Target, a sigma-70 family RNA polymerase sigma factor from Nitrospirota: MGVKEDIILANSVSAGDSKTCELFVDNYTDLVLSTVWKLSKTHCNYPARERVCSLVILQKQRKGPIYFTEDQCDECMDSYIWFFDFLKKKIKSYEGRNNCTLKTFVWSVVNSHSTYIEWLRWKYGRAY

Starting antibody Fv, numbered sequentially along each chain: VH: QVQLVESGGGVVQPGRSLRLSCAASGFVFEYSTMHWVRQAPGKGLEWVAIIFFVDNDTYYADSVKGRFTISRDNSKNTLHLQMNSLRAEDTAIYYCARQIYRLLRSGRFKALKVWGQGTTVTVSS VL: QSVLTQPPSVSEAPRQRVTISCSGSSSNIGKYSVNWYQQFPGKAPKLLIYYNSYRPSGVSDRFSGSKSGTSASLAISGLQSEDEAYYYCAAWDGSGVYVVFGGGTKLTVL

Predicted complex (target, then binder):
Amino acid sequence: MGVKEDIILANSVSAGDSKTCELFVDNYTDLVLSTVWKLSKTHCNYPARERVCSLVILQKQRKGPIYFTEDQCDECMDSYIWFFDFLKKKIKSYEGRNNCTLKTFVWSVVNSHSTYIEWLRWKYGRAY
Amino acid sequence: QVQLVESGGGVVQPGRSLRLSCAASGFVFEYSTMHWVRQAPGKGLEWVAIIFFVDNDTYYADSVKGRFTISRDNSKNTLHLQMNSLRAEDTAIYYCARQIYRLLRSGRFKALKVWGQGTTVTVSS
Amino acid sequence: QSVLTQPPSVSEAPRQRVTISCSGSSSNIGKYSVNWYQQFPGKAPKLLIYYNSYRPSGVSDRFSGSKSGTSASLAISGLQSEDEAYYYCAAWDGSGVYVVFGGGTKLTVL
Repeated sequence: MGVKEDIILANSVSAGDSKTCELFVDNYTDLVLSTVWKLSKTHCNYPARERVCSLVILQKQRKGPIYFTEDQCDECMDSYIWFFDFLKKKIKSYEGRNNCTLKTFVWSVVNSHSTYIEWLRWKYGRAY
Repeated sequence: QVQLVESGGGVVQPGRSLRLSCAASGFVFEYSTMHWVRQAPGKGLEWVAIIFFVDNDTYYADSVKGRFTISRDNSKNTLHLQMNSLRAEDTAIYYCARQIYRLLRSGRFKALKVWGQGTTVTVSS
Repeated sequence: QSVLTQPPSVSEAPRQRVTISCSGSSSNIGKYSVNWYQQFPGKAPKLLIYYNSYRPSGVSDRFSGSKSGTSASLAISGLQSEDEAYYYCAAWDGSGVYVVFGGGTKLTVL
């Protein structure tokens, strides 16, 4: 998939097309959940919920599954939703400069320090 | 657009090896959890192996553990299954499949949404 | 042997309704959502139902799914000859690493 096709996809997602939004979520949910899991290790305010958290992501040391039940942690769910809302806004600026693919752009956004600071501000308020 | 295409099947004798490939297109293969599932002639579906996105962790069905190795080449968007010490009971159509999963306020789910058409492995004398 | 139990076959007349049962345990269906796959002879499986009861786009509303406890059911209304296929239930199990399948049900439209 080339950069030209990536630009078309990013524009379609930004315009809210349901089918391309579904593909976008399918493509990046695992990446976003891995990030939410890392953040939950140090930022979860509900230690008892961590033991039964429905967003437990399989990690090398834990060997546990990624699974979901109807019991769920709203805080982690809200972070998951926040990351996709944030990504939808950020891909509006995707232009494929320097032959940068949409995959690489999304990875860079999700893992950037500036995104982490914006997430902290959202989670804890302007003090961050 | 979203597509998986398996290759590398064939007829081999017991004890031999085969390497299957699965070419992926139309989605971000690197971030995908991928599976192999097989189907013996006239039989149902049997899960074989998984490779996770995270750390490329792998797990296998007991029937193939120690003999089969799942791997991926993200630069070529290709999933592989190395099958060693093949047995007659390994005769099957082998499918690669892409796991999706989604978090919704109403619920959570995983599914094998995308399947290839399969490649046939026959192990016989 | 299949971890999930399905009848080997079901049959019904055209335009009628049929149900296909799927029985599991607390470690699979009791813990994880159920998916259904449709497979025509010589073809790959196709995701028919996900998250117990949701249909992917392009799947007719004649197909419906449900889950109760450790059991699930696929219902097909207004049966048509093109519904003749194998139907498999599936769920993750225990740790959520492995997928377990039912033995499959052959649907015959009489």

All structures and binding changes here are computed predictions, with no measurement to confirm them.

## Variant 1

Problem: Heavy-chain Y31 rests against target Y28, L31 and K103, and heavy-chain F53 against target D30 and L31. Would Y31S+F53L strengthen the modelled grip?

Solution: No, predicted binding is far weaker, and the starting design remains the current lead. No reliable bound structure emerges. Removing two aromatic rings may leave the patch around target L31 poorly covered.

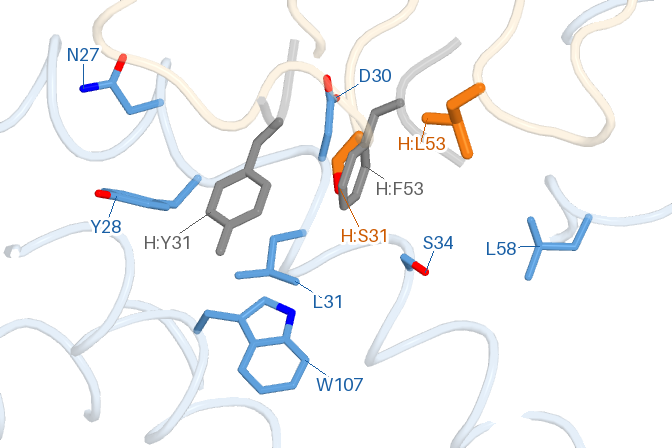
Heavy-chain Y31S+F53L near target Y28, D30 and L31, with old side chains gray, new ones orange and target residues blue. The close-ups each come from a single predicted structure, whose polar contacts are dashed; some don't hold up in repeat predictions, and the text doesn't count them.

## Variant 2

Problem: Heavy-chain Y31 contacts target Y28, L31 and K103, while heavy-chain L103 sits among target L33, L55, M77 and Y80. Does Y31M+L103G push predicted affinity up or down?

Solution: Down, so the current lead stays. Methionine keeps the tyrosine's partners and adds target W107, but glycine offers only a backbone hydrogen bond to target Y80. Lost hydrophobic packing and a floppier loop may outweigh the gains.

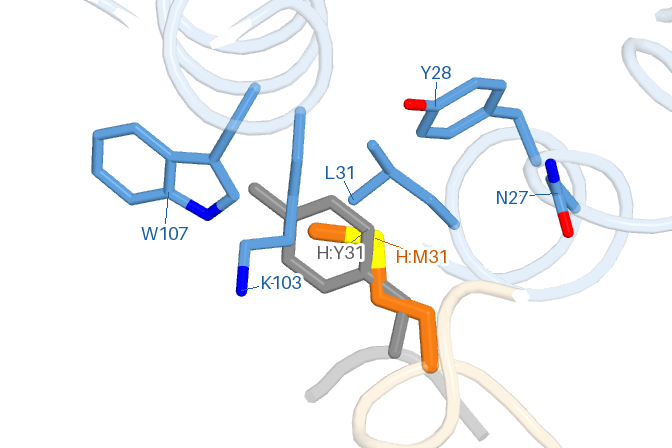
Heavy-chain Y31M beside target Y28, L31, K103 and W107.

## Variant 3

Problem: Heavy-chain Y31 covers the target Y28 patch, heavy-chain I100 meets target D26, and heavy-chain R108 lies along target F68, Q72 and M77. Light-chain Y51 grazes target E70. With heavy-chain Y31I+I100V+R108Q and light-chain Y51S, would you expect a stronger or weaker binder?

Solution: Much weaker, by prediction, and its placement is uncertain. Every replacement shrinks a side chain, which could loosen several contacts at once.

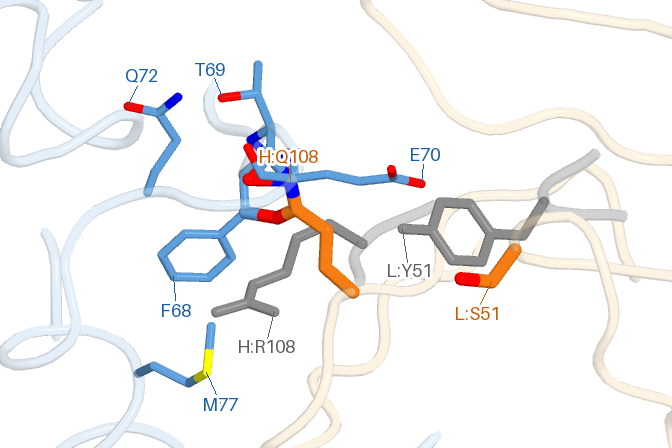
Heavy-chain R108Q and light-chain Y51S near target F68, E70, Q72 and M77.

## Variant 4

Problem: Heavy-chain D57 brushes target Q59 and K60, heavy-chain I100 contacts target D26, and heavy-chain K110 has no consistent partner. Is D57A+I100P+K110R predicted to bind more strongly or weakly than the current lead?

Solution: Far more weakly, with no dependable contacts to inspect. Proline restricts the backbone and might distort CDR-H3, the third heavy-chain binding loop, though its effect is not isolated.

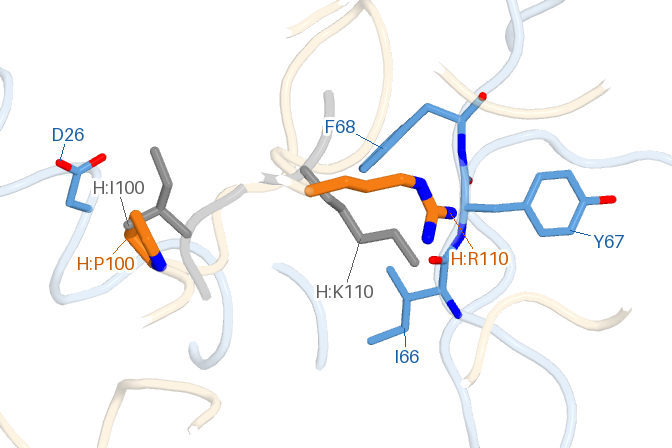
Heavy-chain I100P+K110R overlaid on the earlier design's pose, near target D26, Y67 and F68.

## Variant 5

Problem: Heavy-chain L103 nestles among target L33, L55, M77 and Y80, while heavy-chain L104 skims target Q72 and M77. Would L103E+L104R tighten the predicted grip?

Solution: No, it stays roughly where it was, and the current lead is kept. Glutamate hydrogen-bonds to target Q72 and still leans on Y80, while arginine only grazes target M77. Added contacts elsewhere, including heavy-chain R105 against target I81, may help offset the lost leucine packing.

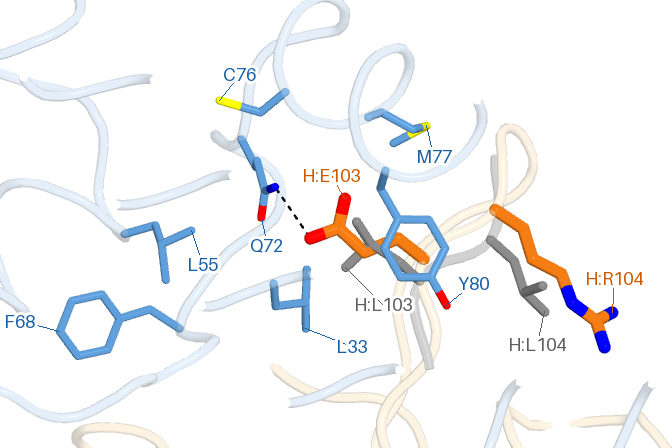
Heavy-chain L103E+L104R among target L33, Q72, M77 and Y80.

## Variant 6

Problem: Heavy-chain G26 lightly touches target M1 and L23, as heavy-chain F27 does target N27 and light-chain Y51 does target E70. Heavy-chain F52 has no steady partner. Which way do heavy-chain G26Y+F27L+F52I and light-chain Y51I move computed affinity?

Solution: Sharply down, with no trustworthy bound arrangement. The sparse original contacts do not explain this, but the replacements may disturb the shapes of the antibody's own loops.

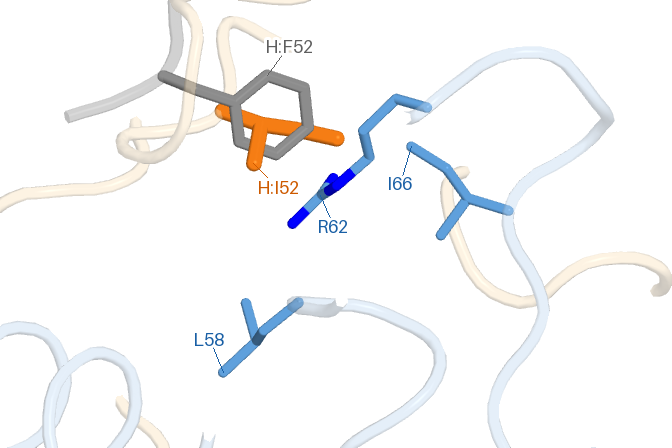
Heavy-chain F52I with target L58, R62 and I66.

## Variant 7

Problem: Heavy-chain Y59 brushes target K63, heavy-chain R98 hydrogen-bonds to the target D26 backbone, and heavy-chain R105 forms salt bridges with target D74 and D78. Would you expect Y59V+R98E+R105K to give a stronger or weaker binder?

Solution: A far weaker one is predicted, with no settled placement. Reversing the charge at heavy-chain 98 could repel acidic target D26, although the other replacements may contribute.

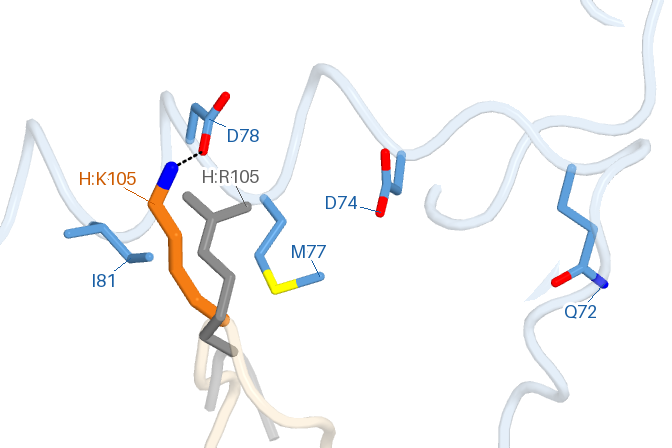
Heavy-chain R105K near target D74, D78 and I81.

## Variant 8

Problem: Heavy-chain G26 skims target M1 and L23, heavy-chain F27 grazes target N27, and heavy-chain F53 presses on target D30 and L31. Is G26L+F27V+F53V modelled as a stronger or weaker binder than the current lead?

Solution: Much weaker, and its contacts cannot be assigned reliably. Valine may be too short to cover target L31, and losing the glycine may strain CDR-H1.

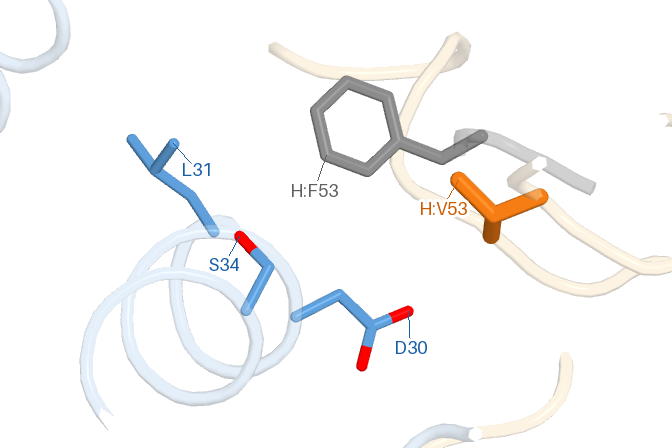
Heavy-chain F53V beside target D30, L31 and S34.

## Variant 9

Problem: Heavy-chain V28 contacts target N27, Y28 and K103, with a backbone hydrogen bond to N27. Heavy-chain I100 meets target D26, heavy-chain L104 brushes target Q72 and M77, and light-chain Y32 lacks a steady partner. Would heavy-chain V28S+I100P+L104F with light-chain Y32L strengthen the modelled grip?

Solution: No, it weakens greatly, and no convincing complex emerges. Serine may sacrifice valine's nonpolar packing, and proline is again a possible source of loop distortion.

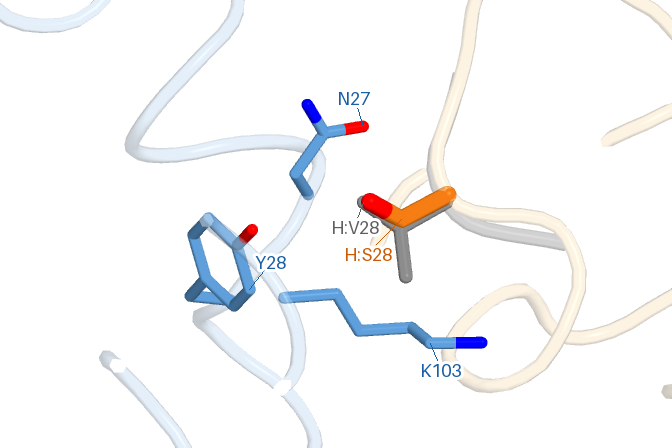
Heavy-chain V28S overlaid on the earlier design's pose, beside target N27, Y28 and K103.

## Variant 10

Problem: Heavy-chain Y31 lies against target Y28, L31 and K103, and light-chain K31 just reaches target T69. In your view, does heavy-chain Y31F with light-chain K31R push predicted affinity up or down?

Solution: Up, and this variant becomes the current lead. Phenylalanine keeps the tyrosine's partners and adds target W107, while arginine grazes target E70. Light-chain Y32 gains packing against target E70, though heavy-chain Y101 and L103 lose target F68 and L55, respectively. A ring without the hydroxyl may suit the largely nonpolar patch around target W107, but neither replacement is tested alone.

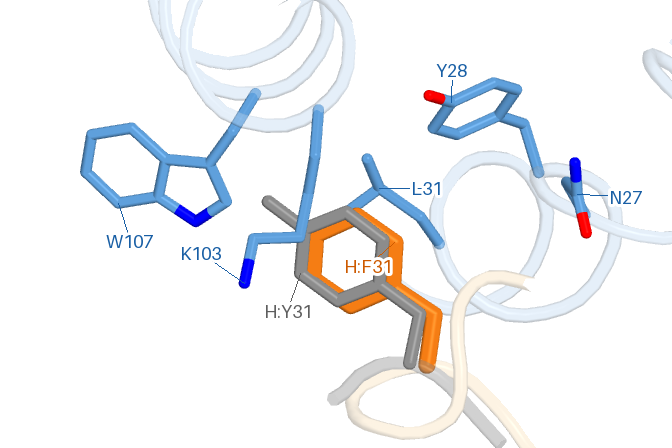
Heavy-chain Y31F among target Y28, L31, K103 and W107.

## Variant 11

Problem: Heavy-chain Y101 now contacts target L33, heavy-chain L103 meets target L33, M77 and Y80, and heavy-chain K110 skims target E70. If Y101W+L103F+K110S is made, would you expect a stronger or weaker binder?

Solution: Stronger, by prediction, and these replacements join the current lead. Tryptophan spans target T29, L33 and F68, phenylalanine adds target Q72 to the leucine's partners, and serine brushes target F68. The larger rings plausibly fill this mostly hydrophobic surface better, though credit belongs to the combination.

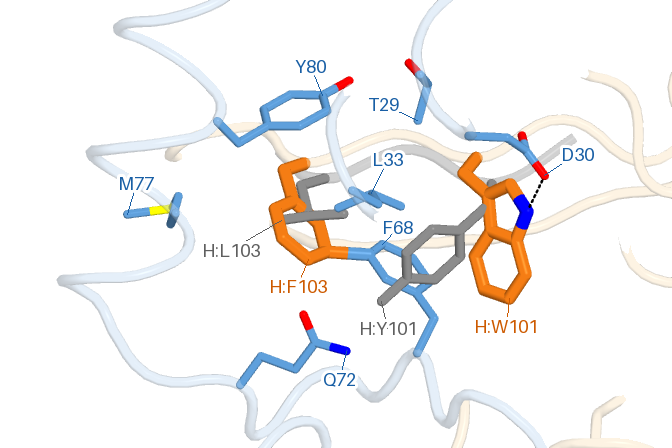
Heavy-chain Y101W+L103F against target T29, L33, F68, M77 and Y80.

## Variant 12

Problem: Heavy-chain F103 contacts target L33, Q72, M77 and Y80, heavy-chain S110 grazes target F68, and light-chain Y51 has no consistent partner. Is heavy-chain F103K+S110R with light-chain Y51R a stronger or weaker predicted binder than the current lead?

Solution: Neither; it is about on par and is not kept. Lysine lies along target M77, Y80 and I81. Heavy-chain R110 meets target T69 and forms a salt bridge with E70, while light-chain R51 finds no steady contact. The new charge pair may balance losses such as the ring's contact with target L33.

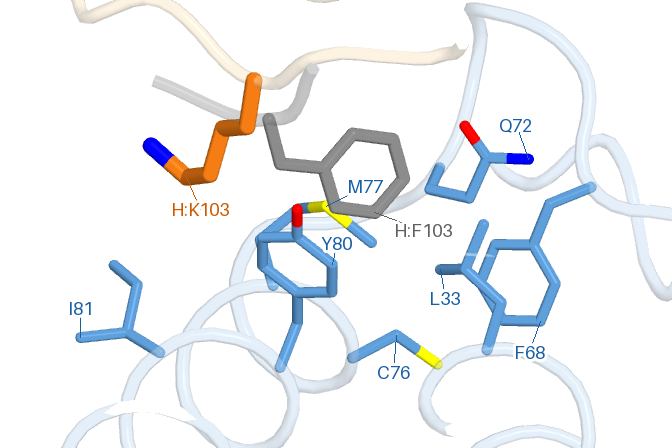
Heavy-chain F103K near target L33, M77, Y80 and I81.

## Variant 13

Problem: Heavy-chain V28 sits against target N27, Y28 and K103, heavy-chain T33 hydrogen-bonds to target D30, and heavy-chain F53 covers target D30 and L31. Light-chain V97 brushes target P65 and Y67. Would heavy-chain V28S+T33R+F53H with light-chain V97F strengthen the computed grip?

Solution: No, it is far weaker, and the bound position is unclear. Arginine could attract target D30 but may be too bulky for threonine's place, while serine and histidine may erode nonpolar packing.

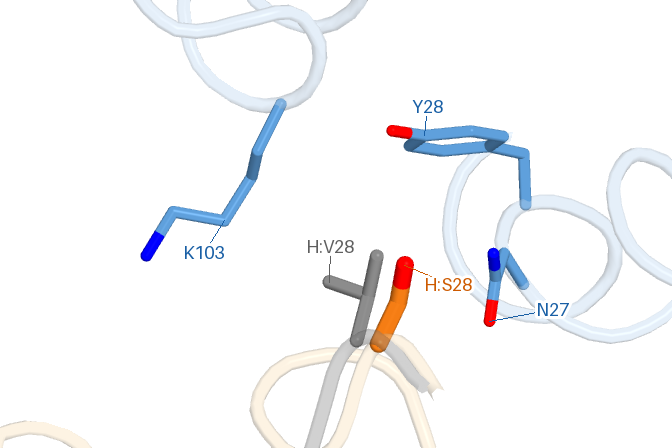
Heavy-chain V28S superimposed on the earlier design's pose, with target N27, Y28 and K103.

## Variant 14

Problem: Heavy-chain K113 forms salt bridges with target E22 and D26, whereas heavy-chain Q99 and light-chain W92 and S95 make no steady target contact. Does heavy-chain Q99Y+K113Q with light-chain W92L+S95Y push predicted affinity up or down?

Solution: Up, making this the current lead. Light-chain Y95 rests on target I57 and L58, and light-chain L92 on target E70. Heavy-chain Y99 grazes target E70, and heavy-chain Q113 loses the salt bridges. Heavy-chain F103 also gives up target L33 and gains a backbone hydrogen bond to target Y80. Broader light-chain packing may outweigh the lost charge pairs, though no replacement is isolated.

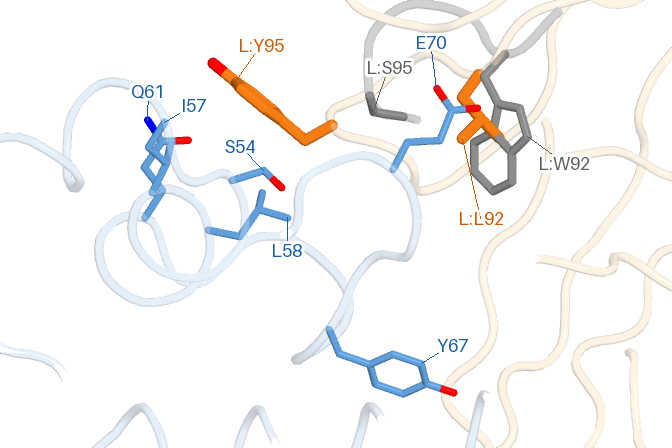
Light-chain W92L+S95Y near target I57, L58 and E70.

## What does this target want from a binder?

Variant 14 is the best design overall and is predicted to bind far better than the start. It carries heavy-chain Y31F+Q99Y+Y101W+L103F+K110S+K113Q and light-chain K31R+W92L+S95Y.

Final sequence: VH: QVQLVESGGGVVQPGRSLRLSCAASGFVFEFSTMHWVRQAPGKGLEWVAIIFFVDNDTYYADSVKGRFTISRDNSKNTLHLQMNSLRAEDTAIYYCARYIWRFLRSGRFSALQVWGQGTTVTVSS VL: QSVLTQPPSVSEAPRQRVTISCSGSSSNIGRYSVNWYQQFPGKAPKLLIYYNSYRPSGVSDRFSGSKSGTSASLAISGLQSEDEAYYYCAALDGYGVYVVFGGGTKLTVL

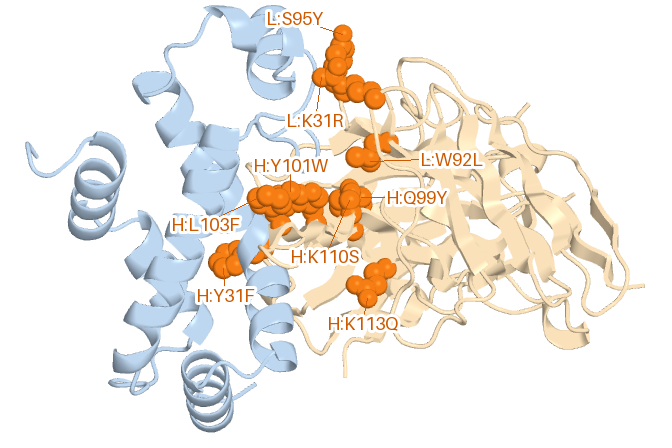
The whole final complex, with the target pale blue, the binder pale orange and side chains that differ from the start as orange spheres.

The predictions favor aromatic coverage of nonpolar patches: heavy-chain F31 on target Y28, L31 and W107, heavy-chain W101 on target T29 and L33, heavy-chain F103 on target M77 and Y80, and light-chain Y95 on target I57 and L58. Heavy-chain 103 appears tolerant, since variants with glutamate or lysine there hold level.

They also favor polar partners for the target's acidic residues. Heavy-chain R98 and R102 engage the target E22 and D26 region, heavy-chain T33 hydrogen-bonds to target D30, and heavy-chain R105 pairs with target D85. Light-chain R31, Y32 and S33 and heavy-chain S110 surround target E70 and D71. The salt bridges of heavy-chain K113 seem dispensable.

The predictions disfavor combinations that remove the rings at heavy-chain 27, 31 or 53, replace heavy-chain G26 or I100, or include heavy-chain V28S, R98E or L103G. Because replacements always come in groups, each preference is an inference, but together they favor preserving the heavy-chain packing and loop shapes while extending contact through the light chain.